Point mutations in a nanobody against a bacterial YCII-related domain-containing protein

The surface this nanobody covers is a mostly helical face of a bacterial YCII-related domain-containing protein, with a few loop residues alongside. It mixes acidic and basic side chains with small alanines and some aromatic rings. All structures and effects on binding described here are computed predictions, and none has been measured.

Target sequence: MYLVNIILKPQAAQAENAAEMFDRHRAWFADYFQKDRFLMLAPYLDQEHAGVIIARAKNRAELDNILAEDVYYPDLADYEVREFKAAMAADARPFQGQ

Starting nanobody: DVQLVESGGGLVQAGGSLRLSCAASGFTFEDSMMYWGRQAPGKGREWVSDISSIGGRTYYASSVKGRFTISRDNAKNTLYLQMNNLKPEDTALYYCVKRFALNGELEDVWGQGTQVTVSS

The two are predicted to dock like this:
């Protein structure tokens, strides 16, 4: 399991085509969510243009290939990745939107 | 080995249509977003279109939107580009592309390309 912290750089947020790029970013995320590869997307409430993804991948190389399909990769956002083991997990569906 | 083999190019009159195909192997096609790029004579490469792994999301460059349609057949590991109302400025070498990453850098694989020539 991987945590991916994504923080857009100012040049991406301020670009002439920023809205188009964000739509492509959402499309990429939605595709992998529908495929059960992204298990959660959480925009940060205390930081604009930033969020966290909980992702499933076989290894870091597979995850990196998934990230390469994001329109912001590699230079228009910062991607911080941490591998973790889910020791305990709850059903998060009742908490969507909180 | 990743292999991308484009076909379906040719010479066509302005206003005509072509359908490009890309046969893909060496990676899990149905898990991958796929891209079409092109390179016109004397110009750099440009992105034309892309499609999500299941085909539900597409993107088109403004120069081709409304005229080109990207599609895929995951059972056949094949990517398509339907090109309608072709214009002389669409003349280019057309590439199928798979994006990879290594050490935080893009390592895209481009096919050999298929030539599209649009005469006026």
């Amino acid at each position: 399991m991987y945590l991916v912290n994504i923080i857009l750089k100012p040049q991406a947020a301020q670009a002439e085509n920023a809205a188009e790029m964000f739509d492509r970013h959402r499309a990429w995320f939605a595709d992998y969510f529908q495929k059960d590869r992204f298990l959660m997307l959480a925009p940060y409430l205390d930081q604009e243009h930033a969020g966290v993804i909980i992702a499933r991948a076989k290894n870091r190389a597979e995850l990196d290939n998934i990230l390469a399909e994001d329109v912001y990769y590699p230079d228009l956002a910062d991607y911080e990745v941490r591998e973790f083991k889910a020791a305990m997990a709850a059903d998060a569906r009742p908490f969507q939107g909180q | 080995d990743v292999q991308l083999v484009e076909s379906g190019g040719g010479l066509v009159q302005a206003g005509g249509s072509l359908r490009l195909s890309c046969a893909a192997s060496g990676f899990t096609f149905e898990d991958s977003m796929m891209y079409w790029g092109r390179q016109a004579p004397g110009k750099g490469r440009e992105w034309v279109s892309d499609i999500s792994s299941i085909g539900g999301r597409t993107y088109y460059a403004s120069s081709v939107k409304g005229r080109f349609t990207i599609s895929r057949d995951n059972a056949k590991n094949t990517l398509y580009l339907q090109m309608n109302n072709l214009k002389p400025e669409d003349t280019a070498l057309y590439y199928c592309v798979k994006r990879f990453a290594l050490n935080g850098e893009l390592e895209d694989v481009w096919g050999q390309g298929t030539q599209v020539t649009v005469s006026s």

Numbering runs sequentially along each chain and follows no antibody scheme. Both chains have a D31, so I specify which is meant.

In the starting model, the binder's CDR1 uses its D31 to reach target Y32, K35 and R37, and M33 to reach target E69. In CDR2, D50 pairs with target R24, while S53, R57 and Y59 meet the stretch from target E20 to K35. In CDR3, K98 pairs with target E69, and A101 and L106 together cover target D64, N65, A68, Y73 and P74. Each trial makes one mutation in the parent sequence, meaning the best design so far, and is judged against it.

1. R to Y at position 57, in CDR2, is predicted to be strongly advantageous. The arginine rests against target A27, and the tyrosine keeps that contact while extending to target A30. Alanines make a low, nonpolar patch on a helix, which probably suits a flat ring better than a flexible, charged chain. Y57 enters the parent sequence.

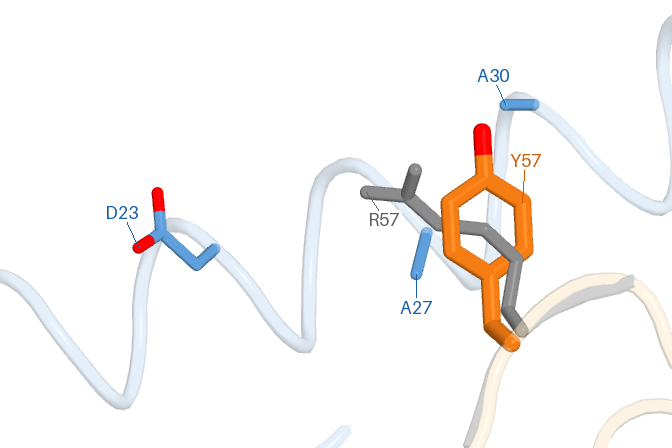
R to Y at position 57, with the old side chain in gray, the new one in orange, and target D23, A27 and A30 in blue. Each close-up shows one of several predicted models, with close polar atoms joined by dashes; the text counts only contacts that most of the models share.

2. R to V at position 99, in CDR3, is predicted to be severely damaging. The arginine only grazes target A68, yet with valine the model cannot place the nanobody reliably. So faint a contact does not explain the loss. The arginine may help shape CDR3, and it stays.

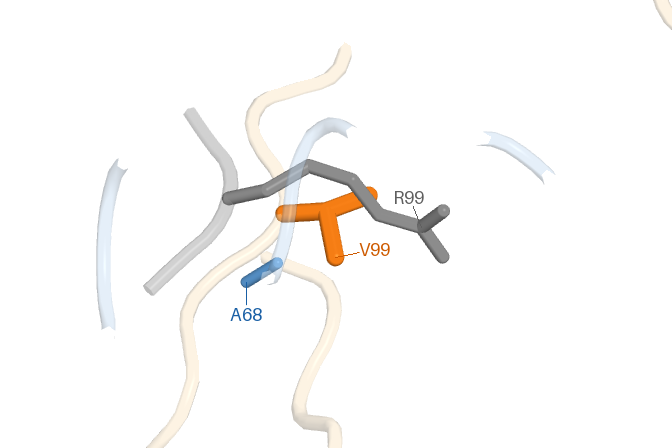
R to V at position 99, beside target A68.

3. For S to R at position 53, in CDR2, the prediction is strongly deleterious. The serine hydrogen bonds to target D31 and K35, whereas the mutant has no dependable binding pose to inspect. A plausible reading is that arginine is too long for this site and brings a positive charge near target K35.

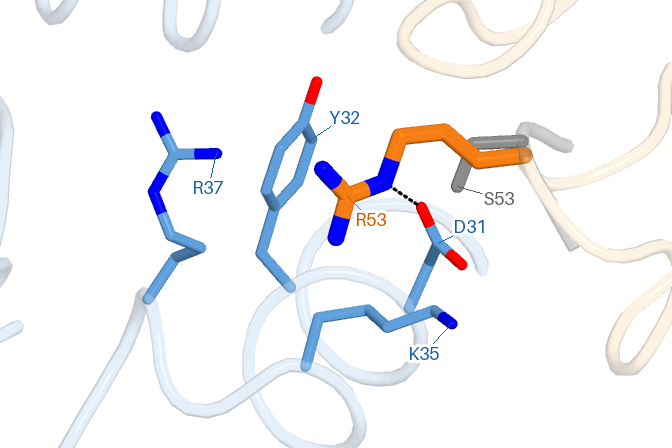
S to R at position 53, with target D31, Y32, K35 and R37.

4. R to I at position 99 is predicted to be highly damaging. Giving up the arginine, with its marginal contact to target A68, again leaves the complex without a trustworthy arrangement. Isoleucine and valine are both uncharged and beta-branched, so these trials cannot tell whether charge, length or backbone preference is responsible.

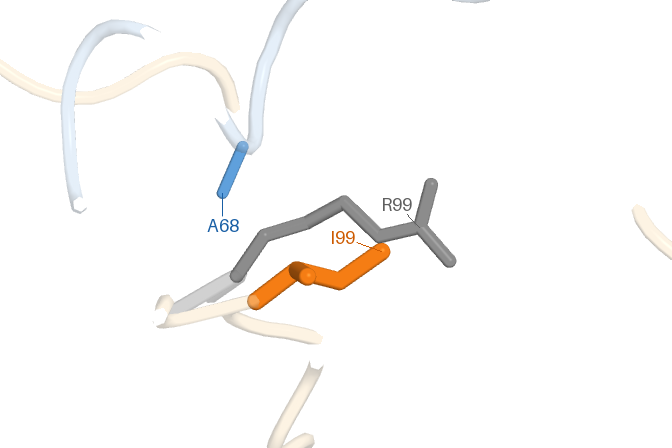
R to I at position 99, beside target A68.

5. G to S at position 55, in CDR2, is predicted to be beneficial. Glycine has no consistent contact with the target. Serine sits against target D31 and forms both backbone and side-chain hydrogen bonds with it, although binder S52 loses its packing there. A small hydroxyl group is a good partner for a carboxylate, which likely accounts for the gain. S55 is carried forward.

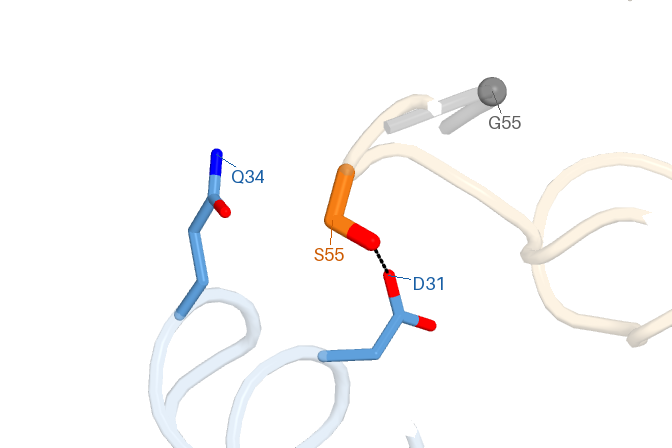
G to S at position 55, with the old binder laid onto the new pose, near target D31 and Q34.

6. I to V at position 54, in CDR2, comes out as neutral in the prediction. Either residue makes a backbone hydrogen bond to target D31 and lies against target Q34 and K35. Binder S53 adds a backbone hydrogen bond to target D31, with no net benefit. Isoleucine's extra carbon appears dispensable, but the parent sequence keeps I54.

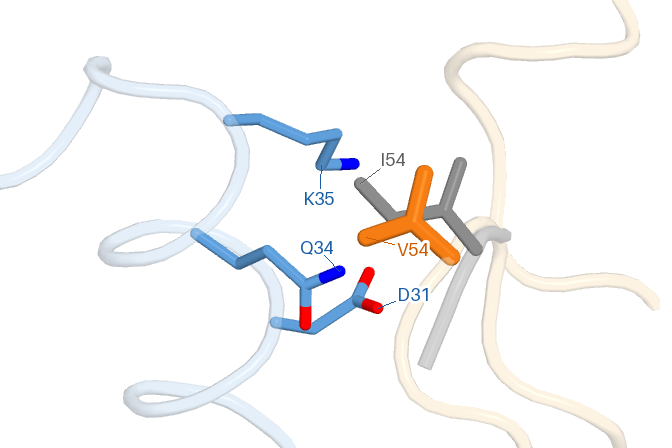
I to V at position 54, with target D31, Q34 and K35.

7. S to Q at position 53 is predicted to be deleterious. Serine's side-chain hydrogen bonds to target D31 and K35 give way to packing and a backbone hydrogen bond with target D31 alone. The neighbors adjust too: binder D31 exchanges its backbone bond to target K35 for one to Y32 and gains a salt bridge with K35, while at target D31, binder S52 gains a hydrogen bond and S55 loses its packing. Taken with the arginine result, this suggests that position 53 needs a short side chain whose hydrogen bonds are hard to replace.

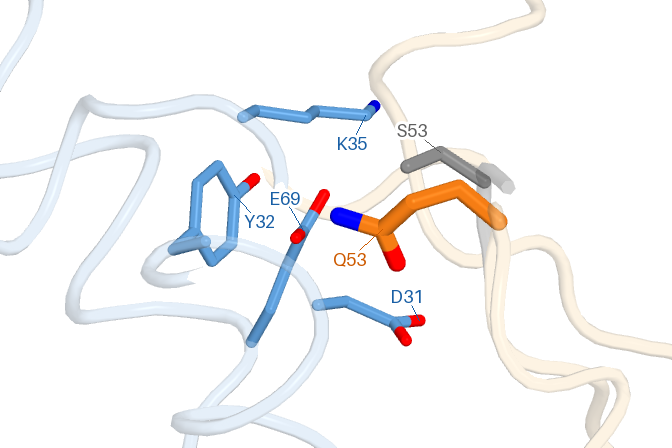
S to Q at position 53, with target D31, Y32, K35 and E69.

8. A to Y at position 101, in CDR3, is predicted to be very damaging. The alanine nestles against target D64 and Y73 and has a backbone hydrogen bond to target N65. With tyrosine, no convincing complex emerges. The loop probably approaches so closely here that there is room for a methyl group but not for a ring.

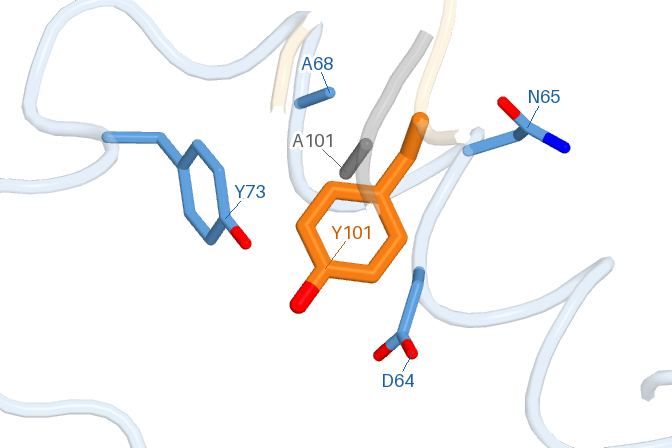
A to Y at position 101, among target D64, N65, A68 and Y73.

9. D to A at position 31 of the binder, in CDR1, has a deleterious predicted effect. The backbone hydrogen bond to target K35 survives, but the salt bridge to target R37 goes. Elsewhere, binder Y57 picks up contact with target D23, and S55 stops packing against target D31. The missing charge pair is the simplest explanation, and the aspartate is retained.

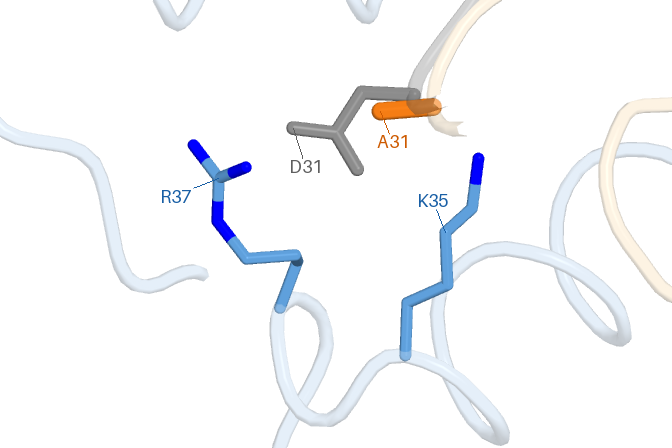
D to A at binder position 31, with target K35 and R37.

10. S to T at position 52, in CDR2, is predicted to be advantageous. Serine hardly reaches target D31, while threonine fits against both that residue and target A27. Backbone hydrogen bonds also appear between binder D31 and target Y32, and between binder S53 and target D31. The added methyl group seems to fill a small gap and may settle the nearby loops. T52 joins the parent sequence.

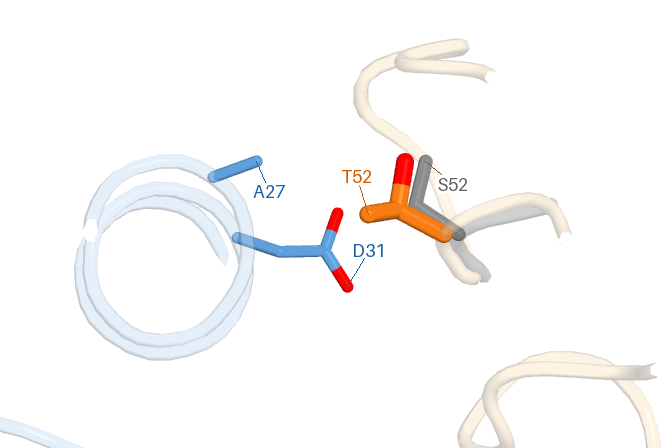
S to T at position 52, with target A27 and D31.

11. T to W at position 52 is predicted to be strongly deleterious. Tryptophan still touches target A27 and D31 and also reaches W28 and E69, while binder W47 gains packing with target R24 and Y59 a hydrogen bond to target D23. However, the backbone hydrogen bonds that came with threonine vanish, as does the contact between binder Y57 and target R24. The bulky ring probably pushes its neighbors out of position, so touching more of the target need not mean a better fit.

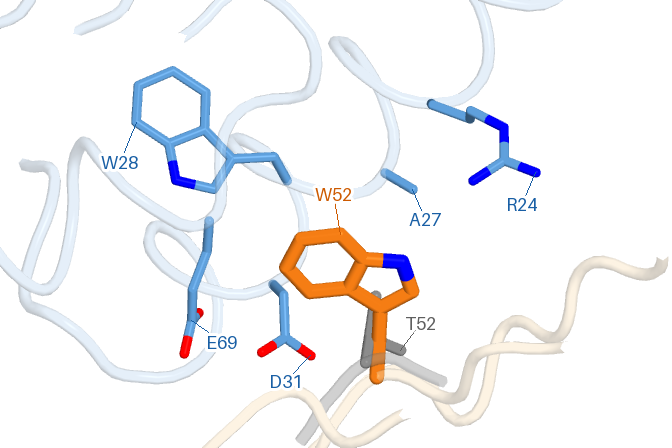
T to W at position 52, with target R24, A27, W28, D31 and E69.

12. I to F at position 54 is predicted to be tolerated, with no clear gain. Phenylalanine preserves the backbone hydrogen bond to target D31 and the packing against target Q34 and K35. Since valine behaves similarly, the site appears open enough for hydrophobic side chains of quite different sizes. I54 remains.

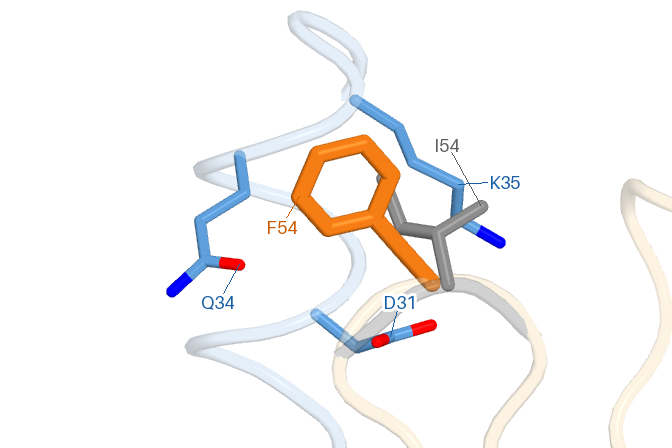
I to F at position 54, with target D31, Q34 and K35.

13. With Y to G at position 35, in CDR1, the predicted effect is damaging. The tyrosine only brushes target A68 and E69, and glycine makes no lasting contact. Those contacts explain little. The ring may support the surrounding binder residues, or glycine may leave the backbone too flexible.

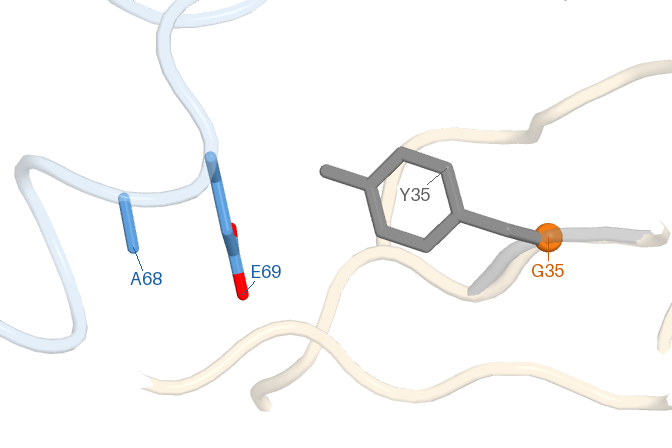
Y to G at position 35, near target A68 and E69.

14. Y to K at position 35 is predicted to be deleterious. In place of the tyrosine's light touch on target A68 and E69, lysine puts a positive charge close to target R24. Binder Y57 loses its packing with that arginine, and Y59 trades packing against target E20 for contact with A27 and a hydrogen bond to D23. Repulsion may contribute, but glycine also does worse, so loss of the ring could be the shared cause.

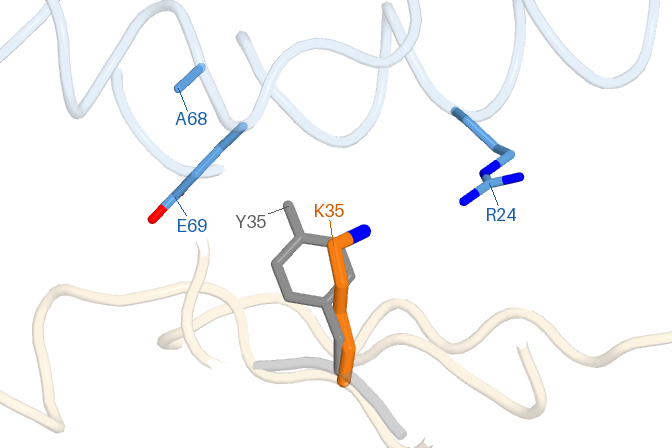
Y to K at position 35, with target R24, A68 and E69.

15. D to W at position 50, in CDR2, is predicted to be severely damaging. The salt bridge with target R24 is replaced by packing against target R24 and A27. Binder Y59 gains a hydrogen bond to target E20, while Y57 loses its contact with target R24. That arginine likely needs a counter-charge when the binder covers it, although the bulk of tryptophan could also be at fault.

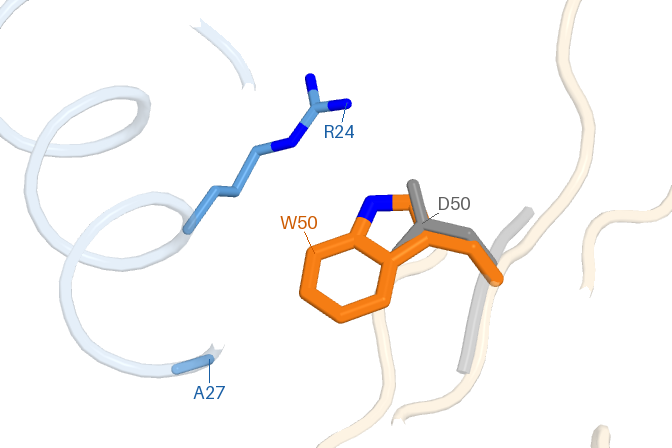
D to W at position 50, with target R24 and A27.

16. Y to H at position 57 is predicted to be neutral. In the current parent sequence the tyrosine lies against target R24 and A27, and histidine keeps only the A27 contact. Together with the first trial, this suggests that a flat ring over A27 matters more than the ring's full reach. Y57 is kept.

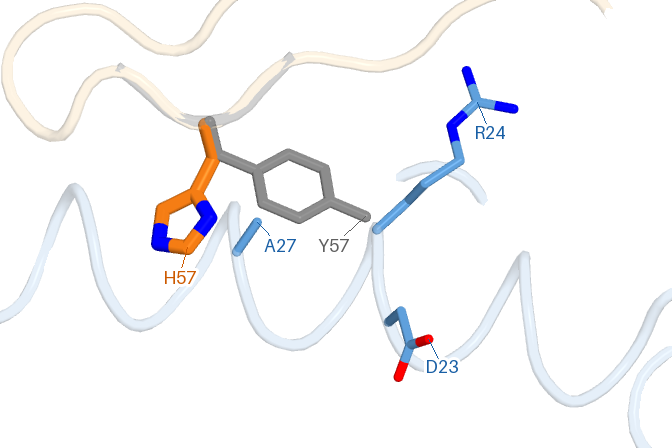
Y to H at position 57, with target D23, R24 and A27.

17. Y to W at position 59, in CDR2, is predicted to be tolerated, leaving the design about level with the parent sequence. Both rings lie along target E20 and R24, and tryptophan adds a hydrogen bond to E20. Such a bond may be worth little if water can satisfy the glutamate equally well. The mutation is not carried forward.

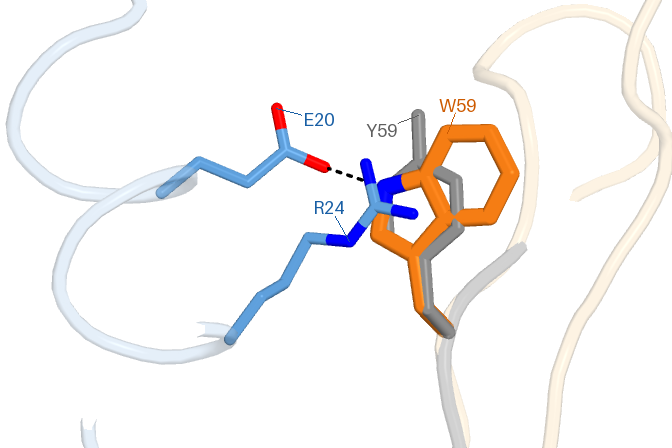
Y to W at position 59, with target E20 and R24.

The best design overall is the one from trial 10, which combines R to Y at position 57, G to S at position 55 and S to T at position 52. It is predicted to be far better than the start, and its interface is modelled with confidence.

Final nanobody: DVQLVESGGGLVQAGGSLRLSCAASGFTFEDSMMYWGRQAPGKGREWVSDITSISGYTYYASSVKGRFTISRDNAKNTLYLQMNNLKPEDTALYYCVKRFALNGELEDVWGQGTQVTVSS

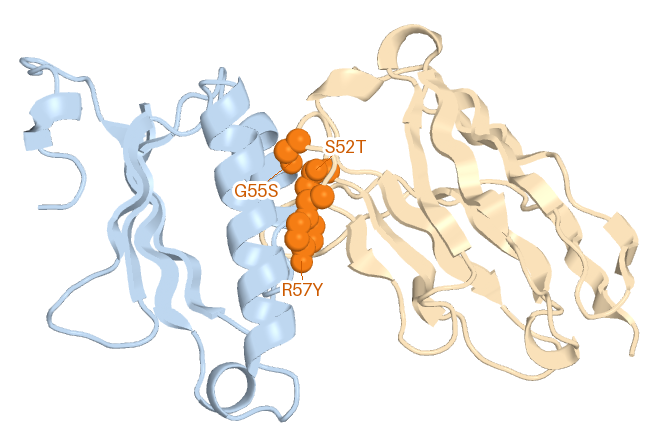
The whole final complex, with the target in pale blue, the binder in pale orange and the side chains that differ from the start as orange spheres.

Against this target, the predictions favor a CDR2 that fits closely along the helical stretch from target E20 to K35. Target D31 is the focus, best met by small hydroxyl-bearing residues: threonine at binder position 52 and serines at 53 and 55. Rings are favored beside them, with tyrosine or histidine at position 57 over target A27, and tyrosine or tryptophan at 59 along target E20 and R24. Position 54 accepts valine, isoleucine or phenylalanine.

The predictions also favor aspartate at binder position 50, opposite target R24, and aspartate over alanine at binder position 31, though its salt bridge to target R37 is not seen in the final model. Binder A101 is best left small. Binder M33 and K98 hold target E69, and L106 covers target A68, Y73 and P74, but these were never varied, so their preferences are untested.

The changes to avoid, according to the predictions, are large rings at binder positions 50, 52 and 101, longer side chains at 53, glycine or lysine in place of Y35, and beta-branched hydrophobic residues in place of R99. Binder Y35 and R99 make very little contact with the target, yet the predictions favor keeping both.